Biochemist: The site on this DUF7716 domain-containing protein from Comamonadaceae mixes aromatic rings with charges, mostly acidic. How does a nanobody cover the rings while satisfying the charges? Both chains are numbered sequentially, with no antibody scheme.

Target: MKNLIELKHAIKSIEKQNGWLYTKESEKLKENSEVFFYTADLNLAPDEEKTIRKKYAEEGFFPYLTKEDIEDIIENLTEQAENPSINDYIKAIIFFHENDAFIEI

Starting nanobody: QVQLVESGGGLVQAGGSLRLSCAASGSTFDVIRLGWYRQAPGKQRELVAAILEGVSTIYADSVKGRFTISRDNAKNTVYLQMNSLKPGDTAVYYCNLRKMSGSSLDRYWGQGTQVTVSS

Co-folded model of the target and the binder:
């Protein structure tokens, strides 16, 4: 079940989220980008999970990063900077997605 | 579990073409993203092109209309056809593969192949 929220809200409530962040990869991420979290049902067969992902892909949504990746990114940036903005967190998330490494500021 | 080997880089004159290849070995089940990234000296690594869930393609604005990503599933190989090359395309090009592994994301990078575009 897809429950769209804005990316800034997802960041602010990351501790309450589970699974995978889904985004529209055709658009640059910004604070008001519509996203959702999806948790795979481990009782489903692999091809059943692929069917669910294909349905989201038809709607333009693709798995981006895990909740855990995002928590690690937020923690890392908080240790590097005093009071980062939402846009600072978004830049760090994009950097991690592009480089598989934490941003250095 | 997965190894990626890029090839096809080199020196080319502006306006020319190159085709990069990325051969994947190992398990490629549950691949969610397969693509090309590039990094020029002194710059951050950036997306060039990717195939998402095997069905959708995305391109950086700077390469749209000039570059084409494609995949040959029988050979486990992804290609980047680069046409109308410009000096600004000079970079190390990396292949990247991401796959779902239960609740985690497995990420694989190749060692890179150099593309140099001379004016």
């Amino acid at each position: 079940m897809k429950n769209l929220i804005e990316l800034k809200h997802a960041i602010k409530s990351i501790e309450k989220q589970n699974g995978w962040l889904y985004t529209k990869e055709s658009e640059k991420l910004k604070e008001n980008s519509e996203v959702f979290f999806y948790t795979a049902d481990l009782n489903l067969a692999p091809d059943e999970e692929k069917t669910i992902r294909k349905k989201y892909a038809e709607e333009g949504f693709f798995p981006y990063l895990t909740k855990e990746d995002i928590e690690d990114i937020i923690e890392n940036l908080t240790e590097q900077a005093e009071n980062p903005s939402i846009n600072d967190y978004i830049k760090a998330i994009i950097f991690f997605h592009e480089n598989d490494a934490f941003i250095e500021i | 579990q997965v190894q990626l080997v890029e090839s096809g880089g080199g020196l080319v004159q502006a306006g020319g073409s190159l085709r990069l290849s990325c051969a994947a070995s190992g398990s490629t089940f549950d691949v969610i993203r397969l693509g090309w990234y590039r990094q020029a000296p002194g710059k951050q690594r950036e997306l060039v092109a990717a195939i998402l869930e095997g069905v959708s393609t995305i391109y950086a604005d700077s390469v749209k209309g000039r570059f084409t990503i494609s995949r040959d599933n029988a050979k486990n190989t992804v290609y980047l056809q680069m046409n109308s090359l410009k000096p600004g395309d000079t970079a190390v090009y990396y292949c990247n593969l991401r796959k779902m592994s239960g609740s985690s994301l497995d990420r694989y990078w190749g060692q890179g192949t150099q593309v140099t575009v001379s004016s």

Structural biologist: Every structure and outcome here is a computer prediction, not a measurement.

Biochemist: Is the binder improved in the opening round by Phe29 to Glu in CDR1 and Ser103 to Asn in CDR3?

Structural biologist: It appears so; predicted binding is far better, making this the current lead. Ser103 only grazes the target's Trp20 and Thr66, whereas the longer Asn rests against target Ala40 and hydrogen-bonds to its backbone. Glu29 gives up Phe's contact with target Pro46. The new bond is the likelier source of the gain, though neither mutation is tested alone.

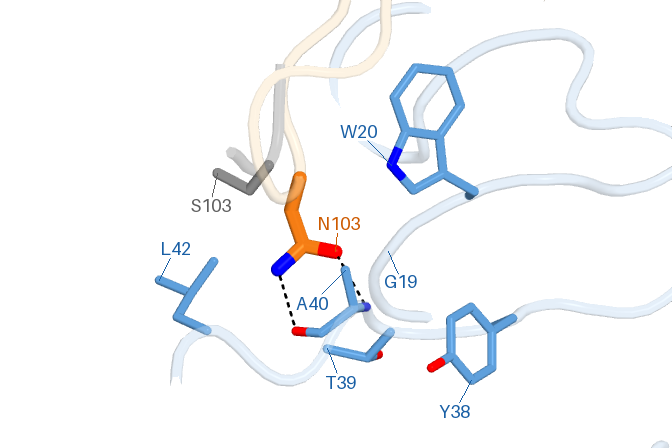
Ser103 to Asn near target Trp20 and Ala40, with the old side chain gray, the new one orange and the target blue. Here and below, any dashes link polar atoms that lie close in one sampled model; the description keeps to bonds found in a majority of the models.

Biochemist: Do Asn103 to Gln, Leu105 to Arg and Arg107 to Glu, all in CDR3, raise, lower or preserve binding?

Structural biologist: They lower it in the model. Gln103 trades the target's Ala40 for Gly19, losing the hydrogen bond. Arg105 still touches target Trp20 and takes over the salt bridges to Asp69 and Asp100, but Glu107 now puts an acid against Asp100.

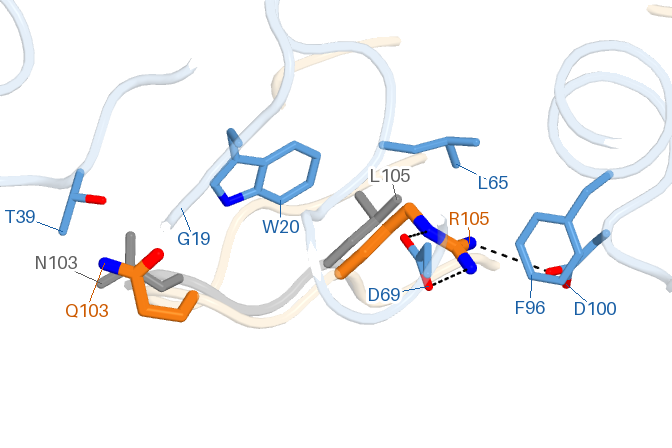
Leu105 to Arg and Asn103 to Gln near target Gly19, Trp20, Asp69 and Asp100.

Biochemist: Characterise the outcome of Arg33 to Gln in CDR1 with Ser56 to Asn in CDR2.

Structural biologist: Severely impaired predicted binding. Neutral Gln loses Arg33's salt bridge to target Glu25 and hardly reaches His97. Asn56 still lies against target Phe62, so I suspect the missing charge.

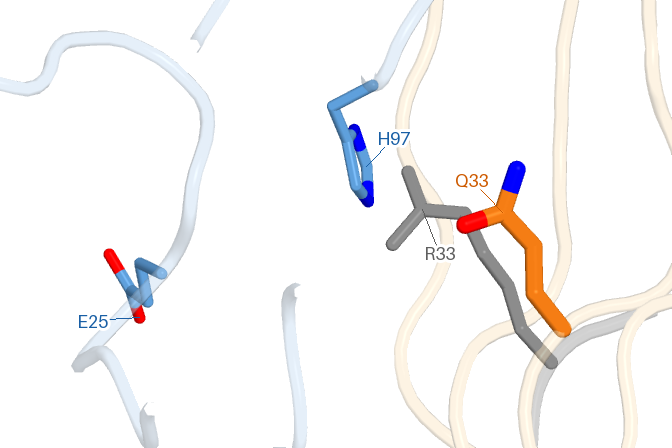
Arg33 to Gln near target Glu25 and His97.

Biochemist: Is the binder improved by Asn103 to Asp with Ser104 to Leu?

Structural biologist: It appears not; modelled binding worsens. Asp has Asn's shape but no side-chain hydrogen to donate, and the bond to target Ala40 disappears. Leu104, like Ser, only brushes target Trp20.

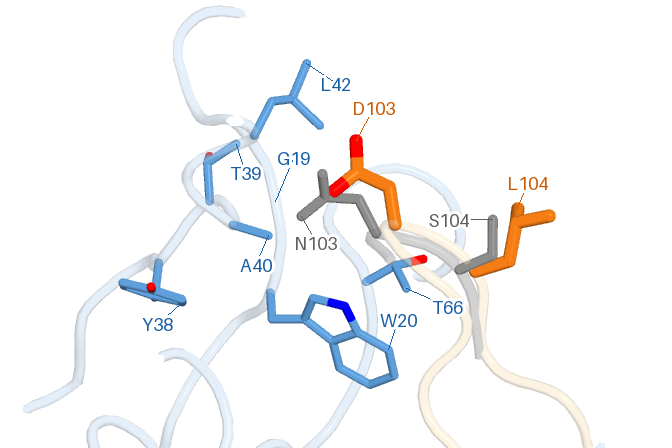
Asn103 to Asp and Ser104 to Leu near target Trp20, Ala40 and Thr66.

Biochemist: Which way do Arg33 to Tyr and, in CDR3, Gly102 to Tyr move binding?

Structural biologist: They are predicted to lower it. Tyr33 offers target Glu25 a hydrogen bond in place of a salt bridge, and Tyr102 loses glycine's backbone bond to target Trp20. The binder shifts, breaking its Asp30 salt bridge to target Arg53.

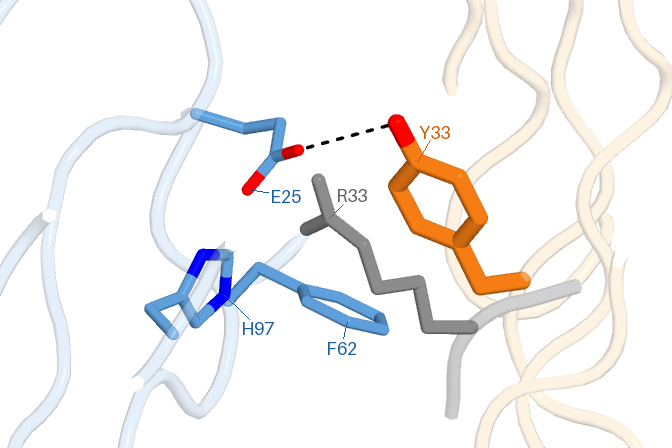
Arg33 to Tyr near target Glu25, Phe62 and His97.

Biochemist: What is the outcome of Asn103 to Pro with Ser104 to Thr?

Structural biologist: Impaired binding, as computed. Proline cannot donate a hydrogen bond to target Ala40, and Gly102's bond to target Trp20 also goes, perhaps because the ring constrains the loop. Thr104 remains peripheral.

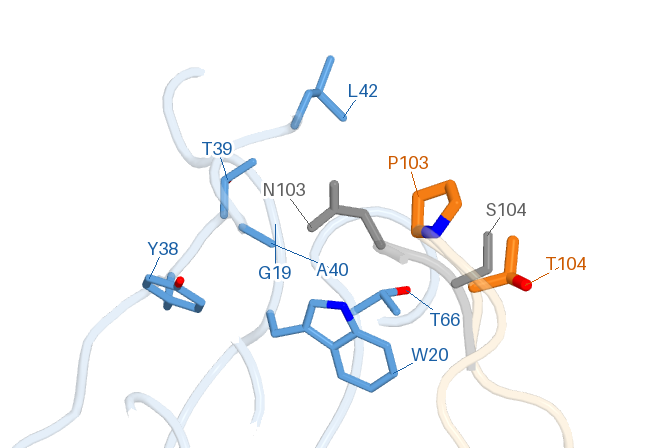
Asn103 to Pro and Ser104 to Thr near target Trp20, Ala40 and Thr66.

Biochemist: Does Asn103 to Asp with Ser104 to Thr improve the binder?

Structural biologist: Apparently not; predicted binding worsens. Asp103 again leaves target Ala40 and skims the acidic Glu68, while Thr104 makes the same faint contacts as Ser. That points to position 103.

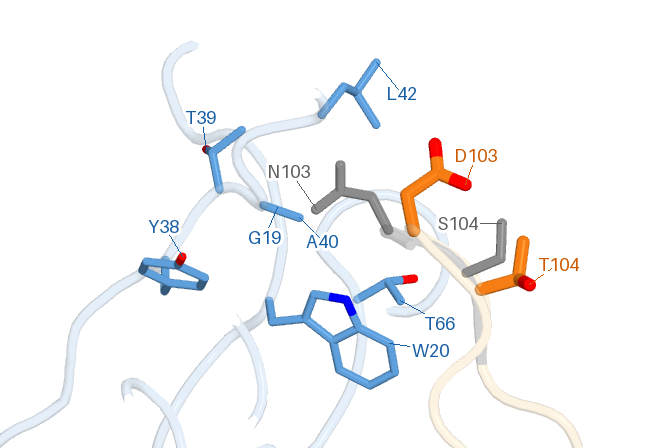
Asn103 to Asp and Ser104 to Thr near target Trp20, Ala40 and Thr66.

Biochemist: Do Ser104 to Thr and Arg107 to Asn raise, lower or preserve binding?

Structural biologist: They raise it in the model, and both enter the current lead. Thr104 changes no contacts, while Asn107 surrenders salt bridges to the target's Asp69 and Asp100 and contact with Phe96. The contacts don't explain the gain, but those bridges are evidently dispensable.

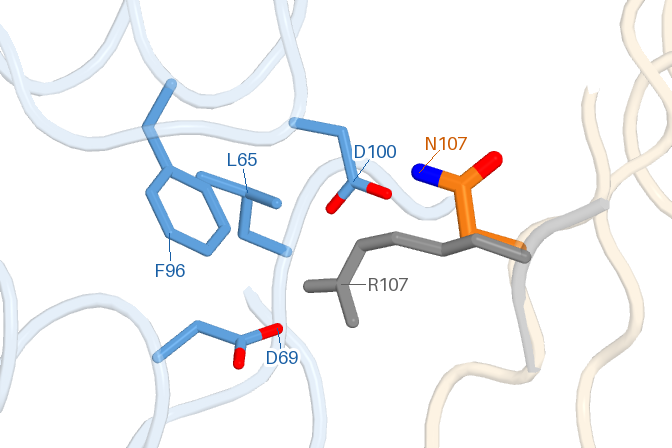
Arg107 to Asn near target Asp69, Phe96 and Asp100.

Biochemist: Characterise Leu52 to Ile in CDR2 with Asn103 to Trp.

Structural biologist: Greatly impaired predicted binding, with no reliable placement on the target. In the current lead, Leu52 lies against target Glu25 and Phe62, and Asn103 bonds to Ala40. Ile's earlier branching or Trp's bulk could spoil either fit.

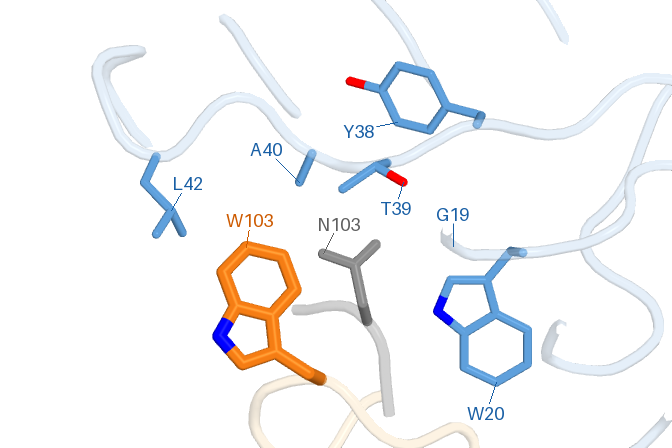
Asn103 to Trp near target Gly19, Trp20 and Ala40.

Biochemist: Is the binder improved by Leu52 to Phe and Ile58 to Ser in CDR2, plus Leu105 to Ile?

Structural biologist: It appears not; predicted binding is far worse, and the docking is uncertain. The replaced side chains cover the target's Phe62, Glu25 and Trp20, so three packing contacts are at stake together.

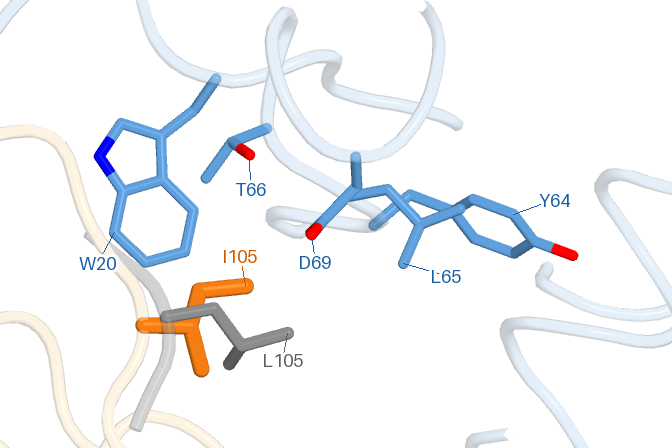
Leu105 to Ile near target Trp20, Leu65 and Thr66.

Biochemist: Do Ser56 to Met and, in CDR3, Arg98 to Tyr raise or lower binding?

Structural biologist: They lower it sharply in the prediction, leaving no credible complex. Arg98 hydrogen-bonds to both the side chain and backbone of target His97, which Tyr's single hydroxyl would struggle to match. Met56 may also crowd target Phe62.

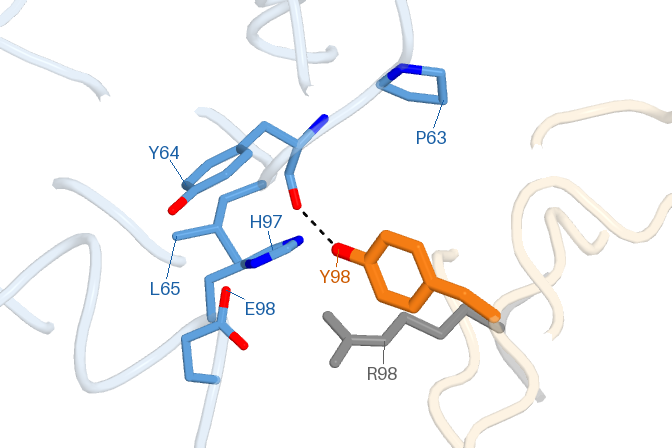
Arg98 to Tyr near target Tyr64, His97 and Glu98.

Biochemist: What follows from Leu52 to Gln with Asn103 to Gln?

Structural biologist: Heavily impaired modelled binding, without a settled pose. Gln52 would put a polar amide where leucine meets target Phe62, and Gln103 has already missed target Ala40 once.

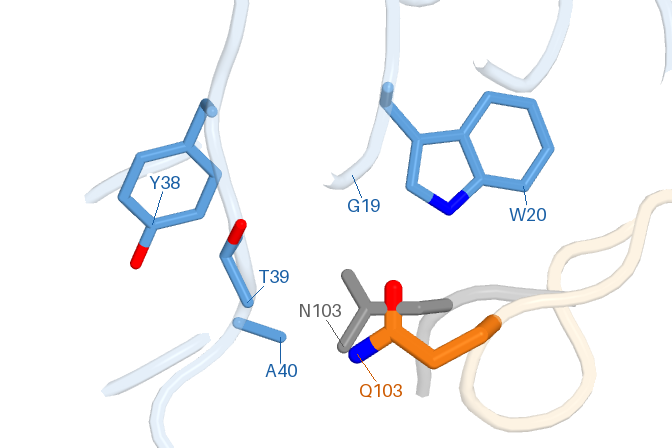
Asn103 to Gln near target Gly19, Trp20 and Ala40.

Biochemist: Do Ser56 to Ile and Asn103 to Thr improve the binder?

Structural biologist: It appears not; predicted binding falls steeply. Thr103 loses target Ala40, perhaps being too short. Ile56 keeps target Phe62, but the binder's neighbouring Ile58 comes off target Glu25.

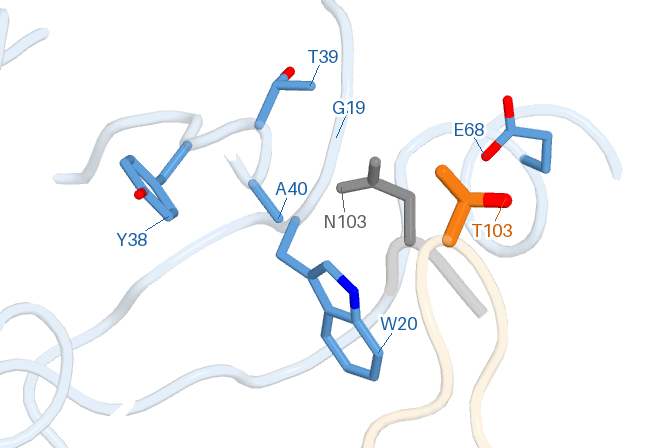
Asn103 to Thr near target Trp20, Ala40 and Glu68.

Biochemist: Is binding raised, lowered or preserved by Leu52 to Phe, with Lys99 to Ile and Thr104 to Arg in CDR3?

Structural biologist: Lowered greatly, the model says. Phe52 holds neither Glu25 nor Phe62 on the target, and the binder's Arg33 loses its bridge to Glu25. Positions 99 and 104 have little contact before or after, so I suspect the ring fits poorly.

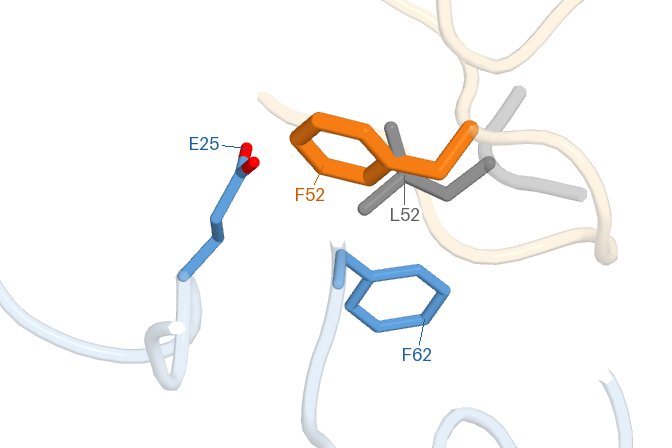
Leu52 to Phe near target Glu25 and Phe62.

Biochemist: Characterise Glu53 to Asp in CDR2 with Leu105 to Phe.

Structural biologist: Badly impaired predicted binding, with no trustworthy pose. The binder's Glu53 pairs with target Arg53 and lies against Phe62; Asp keeps the charge but may lack the reach. Phe105 might also be too bulky beside target Trp20.

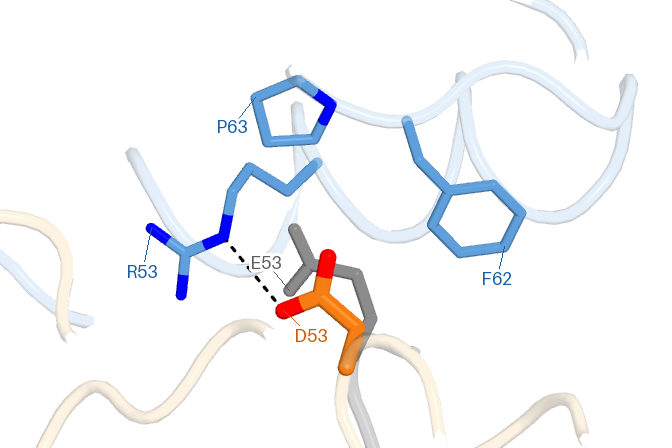
Glu53 to Asp near target Arg53, Phe62 and Pro63.

Biochemist: Is the binder improved by Thr28 to Ile in CDR1, with Ser56 to Ala and Ile58 to Lys?

Structural biologist: It appears so; predicted binding improves, and all three join the current lead. Ile58 merely rests on target Glu25, whereas Lys keeps that contact and adds a salt bridge and a hydrogen bond to its backbone. Ala56 stays on target Phe62, and position 28 has no lasting contact either way. Lysine plausibly drives the gain, though it isn't isolated.

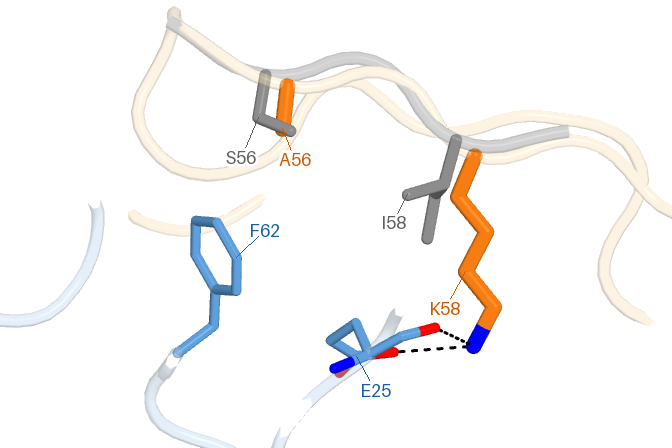
Ile58 to Lys and Ser56 to Ala near target Glu25 and Phe62.

Biochemist: Do Asp30 to Ile in CDR1 and Glu53 to Arg raise, lower or preserve binding?

Structural biologist: They lower predicted binding drastically, and no dependable pose emerges. Both acids form salt bridges with target Arg53. These mutations remove both partners and introduce a like charge that probably repels it.

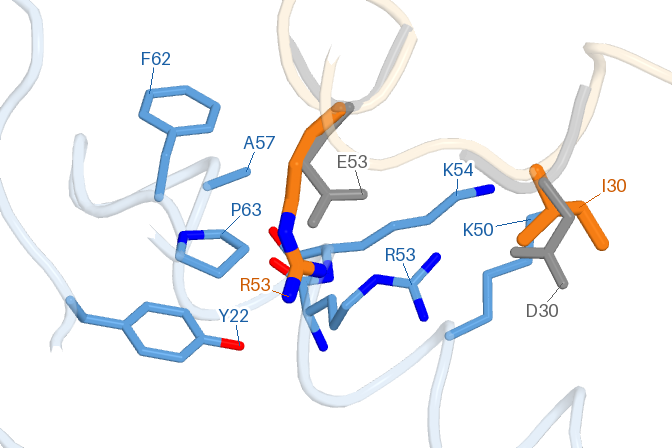
Glu53 to Arg and Asp30 to Ile, overlaid on the earlier design's pose near target Lys50, Arg53 and Phe62.

Biochemist: Characterise Asp30 to Leu with Leu52 to Gly.

Structural biologist: Strongly impaired computed binding, again without a convincing pose. Leu30 cannot form the salt bridge to target Arg53, and Gly52 has no side chain to cover target Glu25 and Phe62.

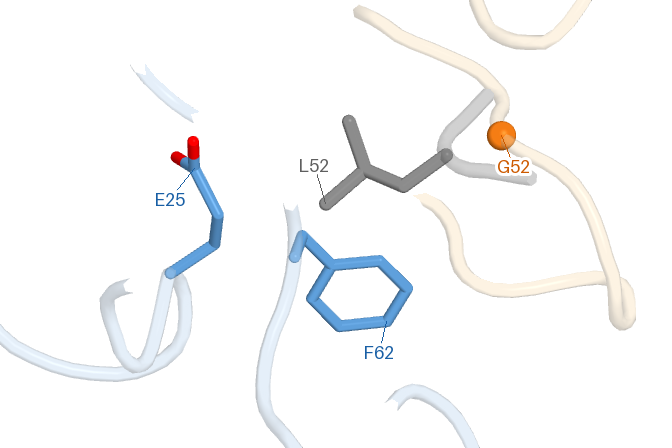
Leu52 to Gly, overlaid on the earlier design's pose near target Glu25 and Phe62.

Biochemist: Which design is best overall?

Structural biologist: The current lead, carrying Ile28, Glu29, Ala56, Lys58, Asn103, Thr104 and Asn107. Its interface is modelled with confidence, and it is predicted to bind far better than the start.

Final nanobody: QVQLVESGGGLVQAGGSLRLSCAASGSIEDVIRLGWYRQAPGKQRELVAAILEGVATKYADSVKGRFTISRDNAKNTVYLQMNSLKPGDTAVYYCNLRKMSGNTLDNYWGQGTQVTVSS

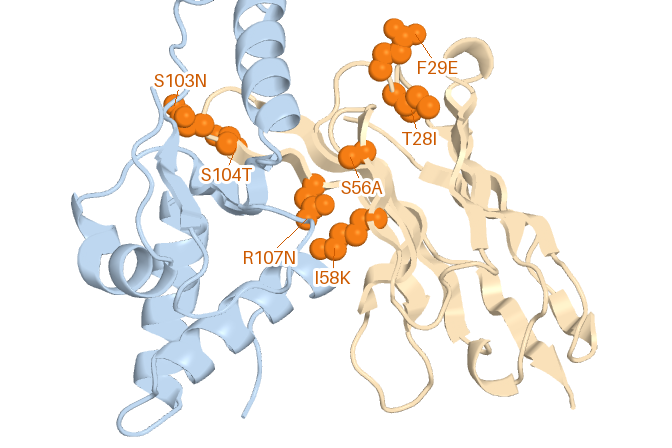
The whole final complex, with the target pale blue, the binder pale orange and the changed side chains as orange spheres.

Biochemist: So what does this target want?

Structural biologist: The predictions favor matched charges: binder Arg33 and Lys58 at target Glu25, and binder Asp30 and Glu53 at target Arg53. They favor hydrogen bonds from Asn103 to target Ala40, Arg98 to target His97, and Gly102's backbone to target Trp20. Leu52 and a small residue at 56 suit target Phe62, while Ile32, Met100 and Leu105 cover target Trp20. In the framework, Arg45 and Trp109 bond to target Asn99 and Asp100, though neither is varied.

Since mutations always come in groups, individual credit is inferred. Still, the predictions argue against removing the charges facing target Glu25 and Arg53, or replacing Leu52 or Asn103, even with close relatives. Nor is every salt bridge worth keeping: modelled binding improves in the round that gives up those of the binder's Arg107.